Side-chain swaps in a minibinder against a phasin family protein

The target is a phasin family protein from Gammaproteobacteria.

Target sequence: MNIIQKQADFGRTLFEINQNALQETIRTQQENIRKYFELNATFSQRLPEVRDVTSFMELQREYGATLWNGIKESTQSQAGILKSAVEETGTAVRKVFTPEAA

Starting binder sequence: SRLERLKERVRRKIQKHSEKAQEKFMKELEETKDILEEEGDLVGANVKLVKVMGELEKFIEDMFEELSEDFEAIRRALEEEERR

Predicted complex (target, then binder):
Amino acid sequence: MNIIQKQADFGRTLFEINQNALQETIRTQQENIRKYFELNATFSQRLPEVRDVTSFMELQREYGATLWNGIKESTQSQAGILKSAVEETGTAVRKVFTPEAA
Amino acid sequence: SRLERLKERVRRKIQKHSEKAQEKFMKELEETKDILEEEGDLVGANVKLVKVMGELEKFIEDMFEELSEDFEAIRRALEEEERR
């Protein structure tokens, strides 16, 4: 493989790694919006059934906790995806420039 | 009753907010996907995605803050019914 083919292959690998990371982040955010919609539907179904303070505070707490875990889950998922993409880029660079015969 | 009206007001607010989130942010995420996949613009897609995520987070947080007064009113109305 000549140096021009190595550079072209490296460029393609970097593009694919970054494109895949962004695609996964977009998919994760779409799923978080679906989870938000489902959370709101569940709350809307349960609220008419609440007849005392204890039940209401439990429902309110579950609603808040799910929102927090959803937002936190999105942030951590995005960070993980982007971090993996950086590590894969570093691996691809090392494969191109590591003297395996040296 | 007043309690039932408060509950219905909260339900309508949540439903309206939920529908707006789905209409607005799903659309913006699909546009980001097109920038990434049809135009091949990694930087443009990244910039737009970060913006959409921030707006979505603020949109959800603003709704939760707006509901806090309504939740308090429902709690108080339930306390009054328990005393009767």

Every structure and outcome below comes from computational prediction, and none has been confirmed by experiment.

1. What happens when the starting binder takes S18→N/M63→F/F64→Y? Result: the candidate ranks about the same, so the start remains the working design. On the binder's first helix, N18 keeps the hydrogen bond that serine makes to target N40 and adds one to the backbone of target F37. On the second helix, F63 only grazes target Y36, where methionine rests against it, and Y64 keeps target Y63 but loses G64 and L67. Gains and losses may be cancelling.

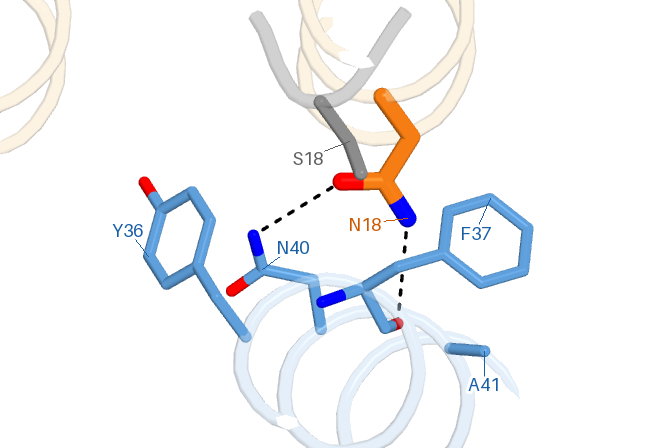
S18→N beside target Y36, F37 and N40, with the old side chain in gray, the new one in orange and the target's residues in blue. Dashes in these pictures mark polar contacts in a single prediction; the description keeps to bonds found in a majority of the models.

2. How does Q22→K, on the first helix, fare? Result: the ranking hardly moves, and the swap is dropped. Glutamine and lysine both lie against target F37. Each has a stretch of methylene groups that can rest on an aromatic ring, which may be why the change at the tip matters little.

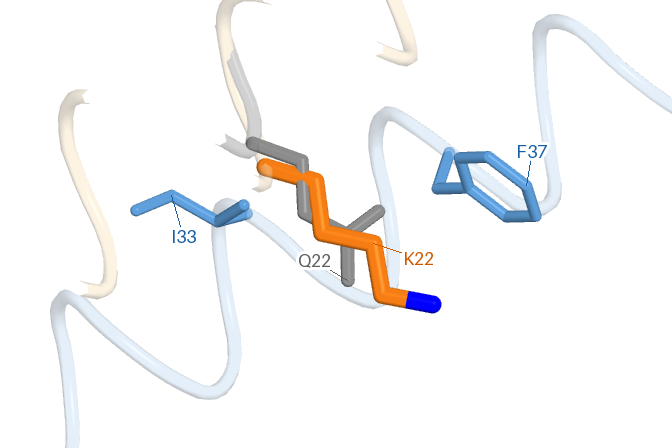
Q22→K with target I33 and F37.

3. What does L42→Q do at the start of the second helix? Result: this candidate ranks better and becomes the working design. Leucine sits against target F15, N18 and Q19, but its side chain cannot form hydrogen bonds. Glutamine still meets target F15 and N18, reaches L22, and hydrogen-bonds to Q19 and the backbone of F15. This patch is partly polar, so an amide that both fills space and bonds probably suits it better. The gain comes even though binder R11, far away, loses its bond to the backbone of target S44 and its contact with P48.

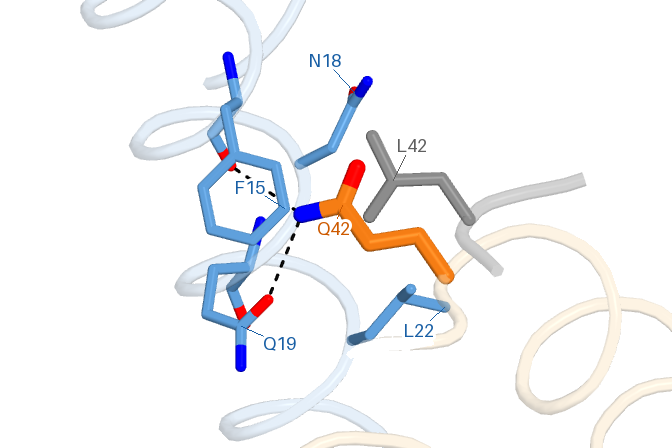
L42→Q among target F15, N18, Q19 and L22.

4. Where does V43→E/E61→I/F64→Y, all on the second helix, leave the design? Result: it ranks better, and all three swaps join Q42 in the working design. Binder position 43 makes no lasting contact with the target as either residue. Neither does E61, whereas I61 settles against target W68 and I71, a nonpolar surface suited to a branched hydrocarbon. Binder Y64 keeps the phenylalanine's contacts with target Y63 and L67 and adds G64 and W68. Fuller coverage of this patch is the likely benefit, though no single swap can be credited.

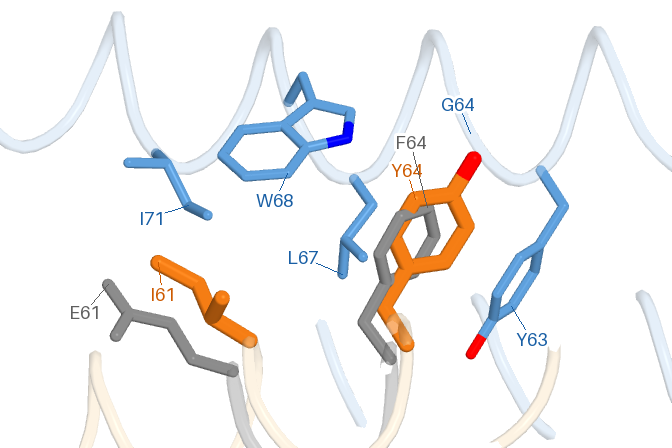
F64→Y and E61→I with target Y63, G64, L67, W68 and I71.

5. What follows from N46→M, one turn along from binder Q42? Result: the candidate ranks far worse, and N46 stays. Asparagine lies against target L22. With methionine, the prediction cannot place the binder reliably, so there are no new contacts to explain the drop. A longer side chain may not fit here, even beside a nonpolar partner, but that is conjecture.

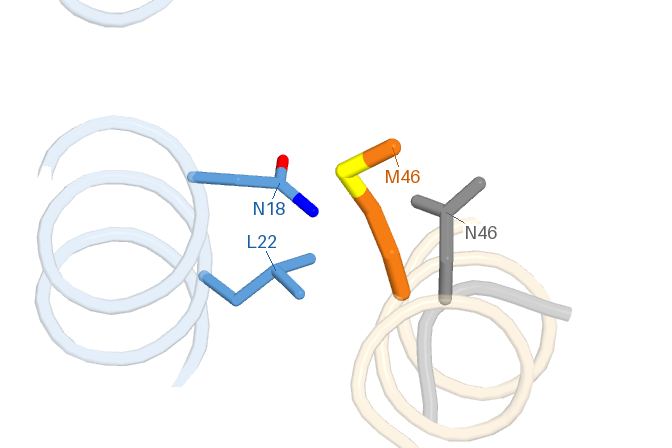
N46→M, overlaid on the working design's pose, with target N18 and L22.

6. What is the effect of I60→A, midway along the second helix? Result: it ranks level with the working design and is not kept. Isoleucine touches target Y36 and L67, while the smaller alanine reaches only Y36. Other contacts shift too: binder Y64 loses target W68, binder S18 loses its hydrogen bond to target N40, and binder F25 gains target I33. Bulk at position 60 appears dispensable, perhaps because the surrounding interface adjusts.

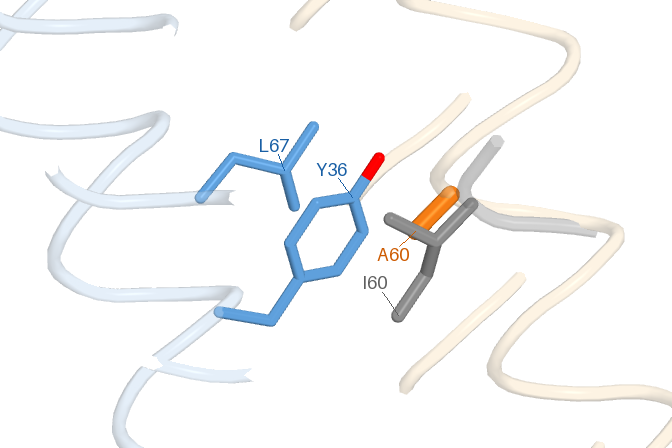
I60→A with target Y36 and L67.

7. How does the first helix respond to R11→P? Result: there is no real change in rank, and R11 remains. Arginine leans on target S44. Proline keeps that contact, adds a backbone hydrogen bond to it, and touches target L47 and P48. Meanwhile binder K7 trades target L47 for P48, and binder I61 loses target I71. Proline tends to strain a helix, which, along with these shifts, may offset the added contacts.

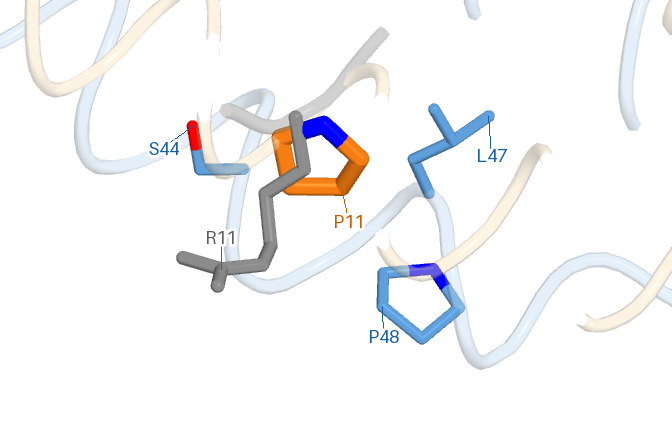
R11→P with target S44, L47 and P48.

8. What comes of A21→G/E23→K/I60→A? Result: the candidate ranks much the same and is set aside. Without alanine's methyl group, binder G21 loses target Y36 and only brushes F37. Binder position 23 has no stable partner on the target with either charge, and A60 again keeps target Y36 without L67. Hydrogen bonds to target N40 and Q30 disappear, while binder F25 and L29 gain target I33. The new nonpolar contacts may compensate, or the lost ones may count for little.

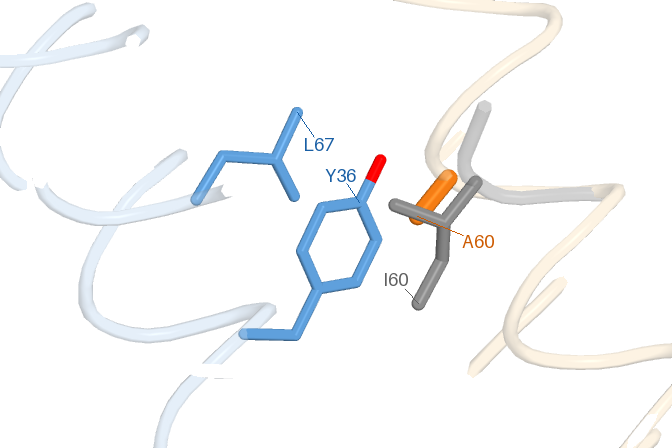
The I60→A swap of this candidate, beside target Y36 and L67.

9. Does L56→F, on the second helix, change the ranking? Result: not appreciably, and the working design keeps L56. Leucine contacts target I33, and the larger ring spreads across target N32, I33 and Y36. There is evidently room for an aromatic side chain, but the contacts do not explain why its wider reach earns nothing.

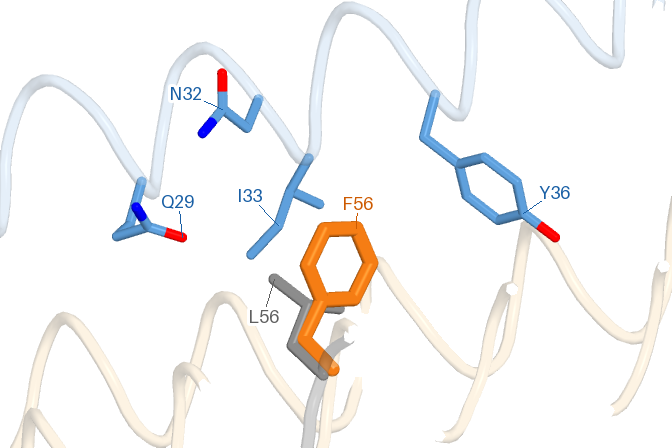
L56→F with target Q29, N32, I33 and Y36.

10. How does T32→W/L49→T/Y64→W compare? Result: it ranks worse, and none of the swaps is kept. On the first helix, binder W32 touches target I26 just as threonine does, and on the second, W64 meets the same target residues as tyrosine. Binder L49 lies against target T25 and I26, but the shorter, more polar T49 only skims L22 and T25. That lost packing is a plausible cause, although either bulky tryptophan could also carry a cost.

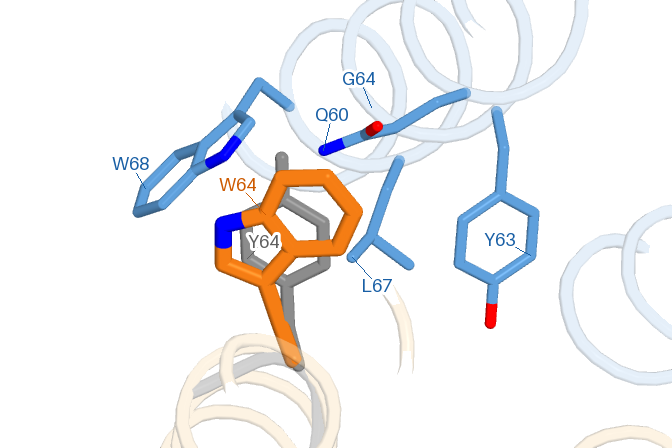
Y64→W with target Y63, G64, L67 and W68.

11. What does Q22→K do in the present working design? Result: the rank is essentially unchanged, so Q22 stays. Here glutamine makes only glancing contact with target I33 and F37, while lysine rests more fully on F37. As in candidate 2, a lysine beside this ring brings no clear advantage.

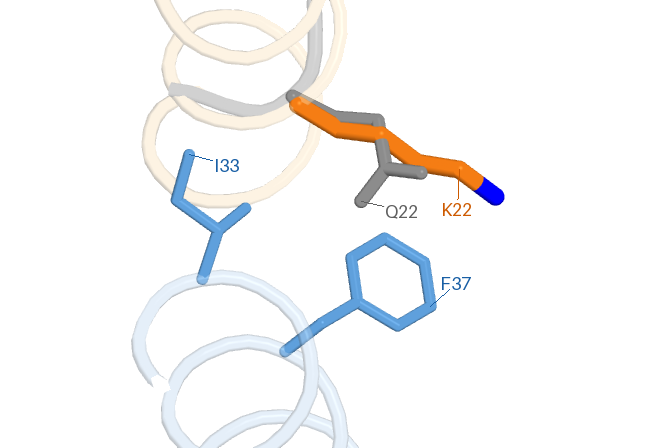
Q22→K beside target I33 and F37.

12. What happens with L49→I? Result: the two designs rank alike, and leucine is retained. Isoleucine branches closer to the backbone but has the same size and nonpolar character, and it preserves the contacts with target T25 and I26. Taken with candidate 10, this suggests that hydrocarbon bulk matters more here than exact shape, though threonine is never tested alone.

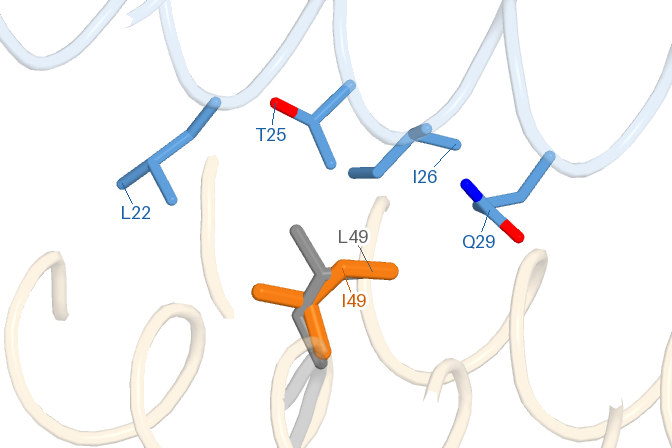
L49→I with target L22, T25, I26 and Q29.

13. How does R75→V, late in the second helix, turn out? Result: the ranking holds steady, and the swap is not adopted. Arginine and valine both contact target F56, while nearby binder E79 loses its contact with target V53. Since a small hydrocarbon does as well, arginine probably contributes through its carbon chain more than its charge.

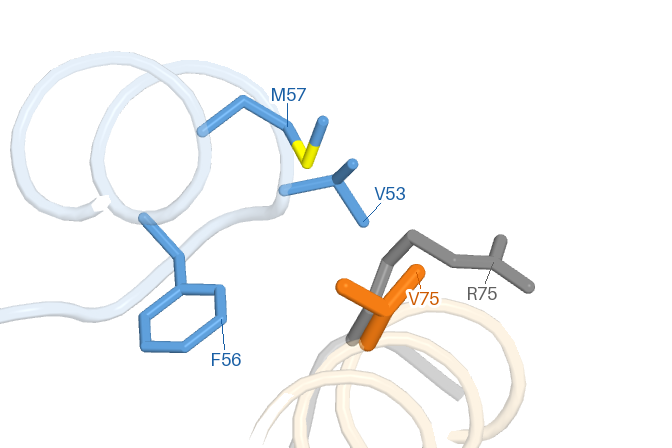
R75→V with target V53, F56 and M57.

14. What does reversing a charge on the first helix with E19→R do? Result: this candidate ranks on a par with the working design, which stands. Glutamate just brushes target F37, and arginine finds no consistent partner. The position seems to lie at the margin of the interface, where either charge is acceptable.

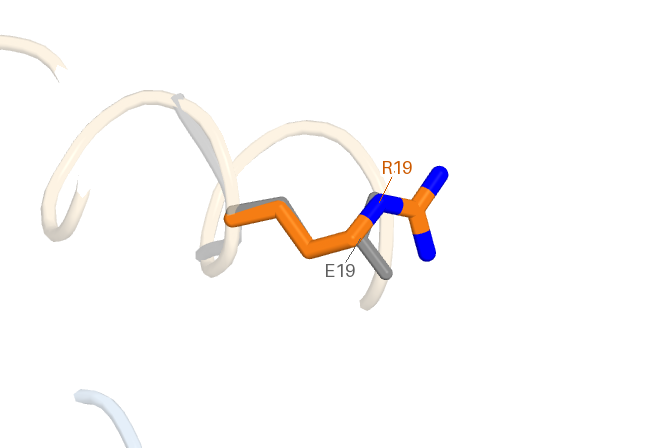
E19→R on the binder, with no target residue near enough to draw.

15. Where does E30→S/L67→M/L78→I rank? Result: about where the working design does, so nothing carries forward. Binder S30 lacks glutamate's reach and loses the hydrogen bond to target Q30. Binder M67 meets target Y63 as leucine does, and binder I78 keeps target D52, V53 and F56 while losing R51. Binder E82 also no longer sits near the like-charged target D52 or touches V53. Relief of that repulsion might balance the losses, or all these effects may be small.

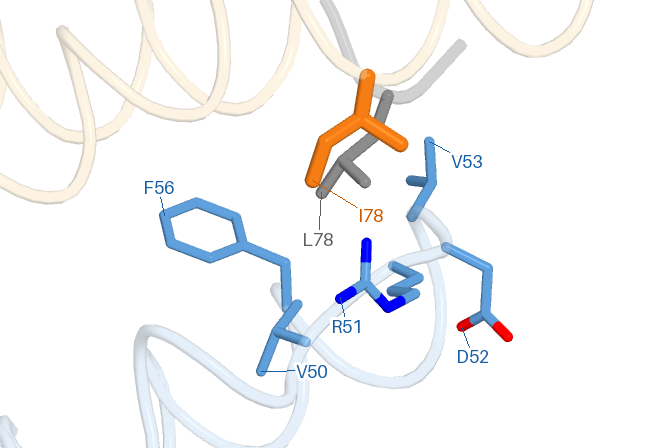
L78→I with target R51, D52, V53 and F56.

16. What is the outcome of A21→Y/M26→I/I60→E? Result: no clear difference in rank emerges, and the working design stays. Binder Y21 adds target I33 to its contact with Y36, while binder I26 keeps target I33 but loses Q30. Binder E60 touches target Y36 and L67 as isoleucine does, presumably through its methylene groups. Together with the alanine candidates, this suggests that position 60 tolerates changes in both size and charge.

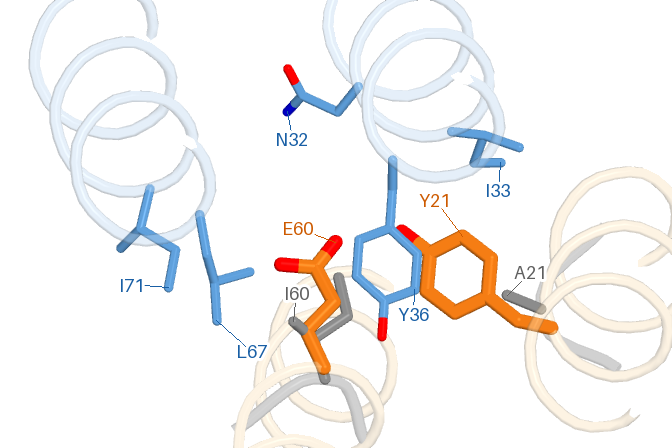
I60→E and A21→Y with target I33, Y36 and L67.

17. How does R11→N fare? Result: it ranks about even and is left behind. Asparagine keeps arginine's contact with target S44 and adds hydrogen bonds to that residue's side chain and backbone. Such bonds often merely replace bonds to water, which may explain the flat outcome. Arginine, proline and asparagine all serve similarly at this position.

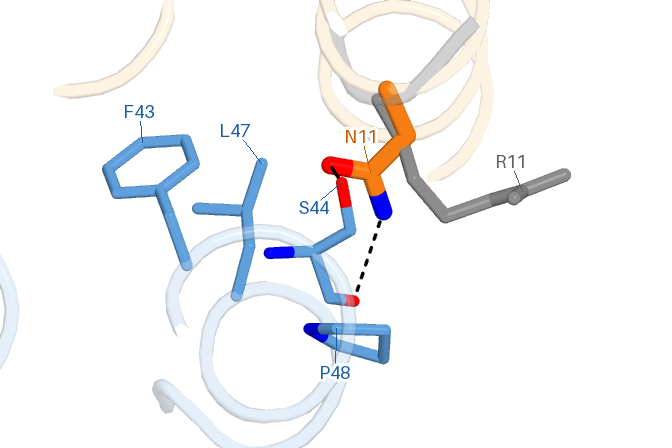
R11→N with target F43, S44, L47 and P48.

18. What happens with H17→N/I60→V/I61→E? Result: the candidate ranks worse and is discarded. On the first helix, binder N17 keeps histidine's hydrogen bond to target Y36 but no longer lies against it. Binder V60 keeps target Y36 and loses L67. Binder E61 gives up the isoleucine's hold on target W68 and I71, and binder Y64 loses W68 too. Because position 60 accepts alanine and glutamate, valine is an unlikely culprit. Uncovering the nonpolar patch at target W68 fits with candidate 4, but the loss of histidine may contribute.

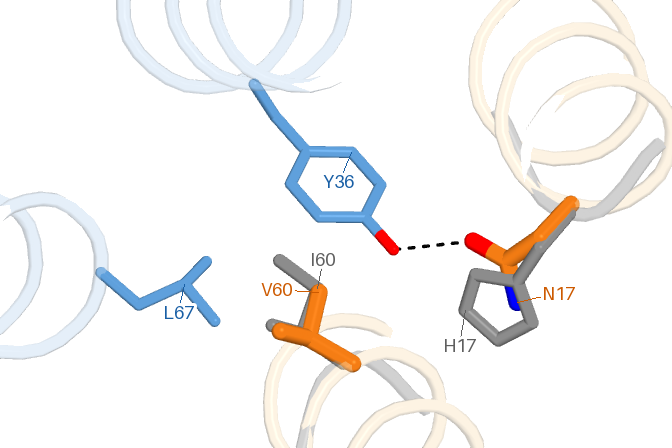
I60→V and H17→N with target Y36 and L67.

The best design overall is candidate 4, which carries L42→Q/V43→E/E61→I/F64→Y. It ranks better than the start, and its interface is predicted with confidence.

Final binder sequence: SRLERLKERVRRKIQKHSEKAQEKFMKELEETKDILEEEGDQEGANVKLVKVMGELEKFIIDMYEELSEDFEAIRRALEEEERR

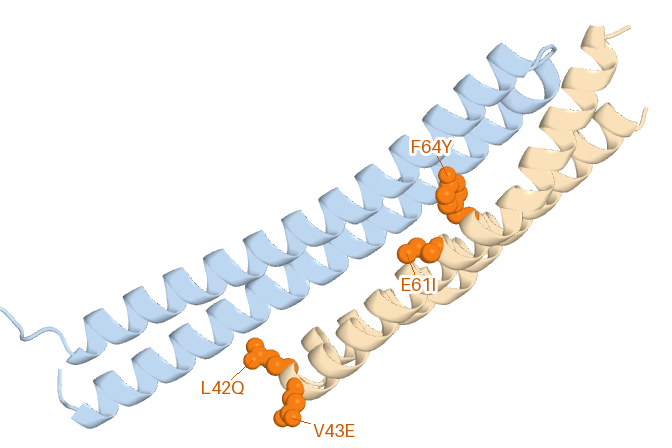
The whole final complex, with the target in pale blue, the binder in pale orange and the side chains that differ from the start as orange spheres.

Against this target, the predictions favor a long, largely nonpolar binder face with polar groups at selected sites. The clearest preference is glutamine over leucine at binder position 42, where the amide lies against target F15 and L22 and, in the final model, hydrogen-bonds to N18, Q19 and the F15 backbone. They also favor covering target Y63, L67, W68 and I71 with a nonpolar side chain at binder 61 and an aromatic one at 64, although that evidence comes from combined swaps.

Between these sites, the predictions favor keeping binder N46 against target L22, and leucine or isoleucine at binder 49 against target T25 and I26. Binder H17 may be worth keeping for its fit to target Y36. Binder V10, I14, F71 and I74 cover the nonpolar surface of target F43, L47 and F56 in the model, but no swap tests them. Binder positions 11, 19, 22, 56, 60 and 75 accept the single swaps tried without improving, so an added contact or hydrogen bond need not mean stronger predicted binding.

Above all, the predictions argue against methionine at binder 46. Less certainly, since those swaps come in groups, they argue against a short polar side chain at binder 49 and an acidic one at binder 61.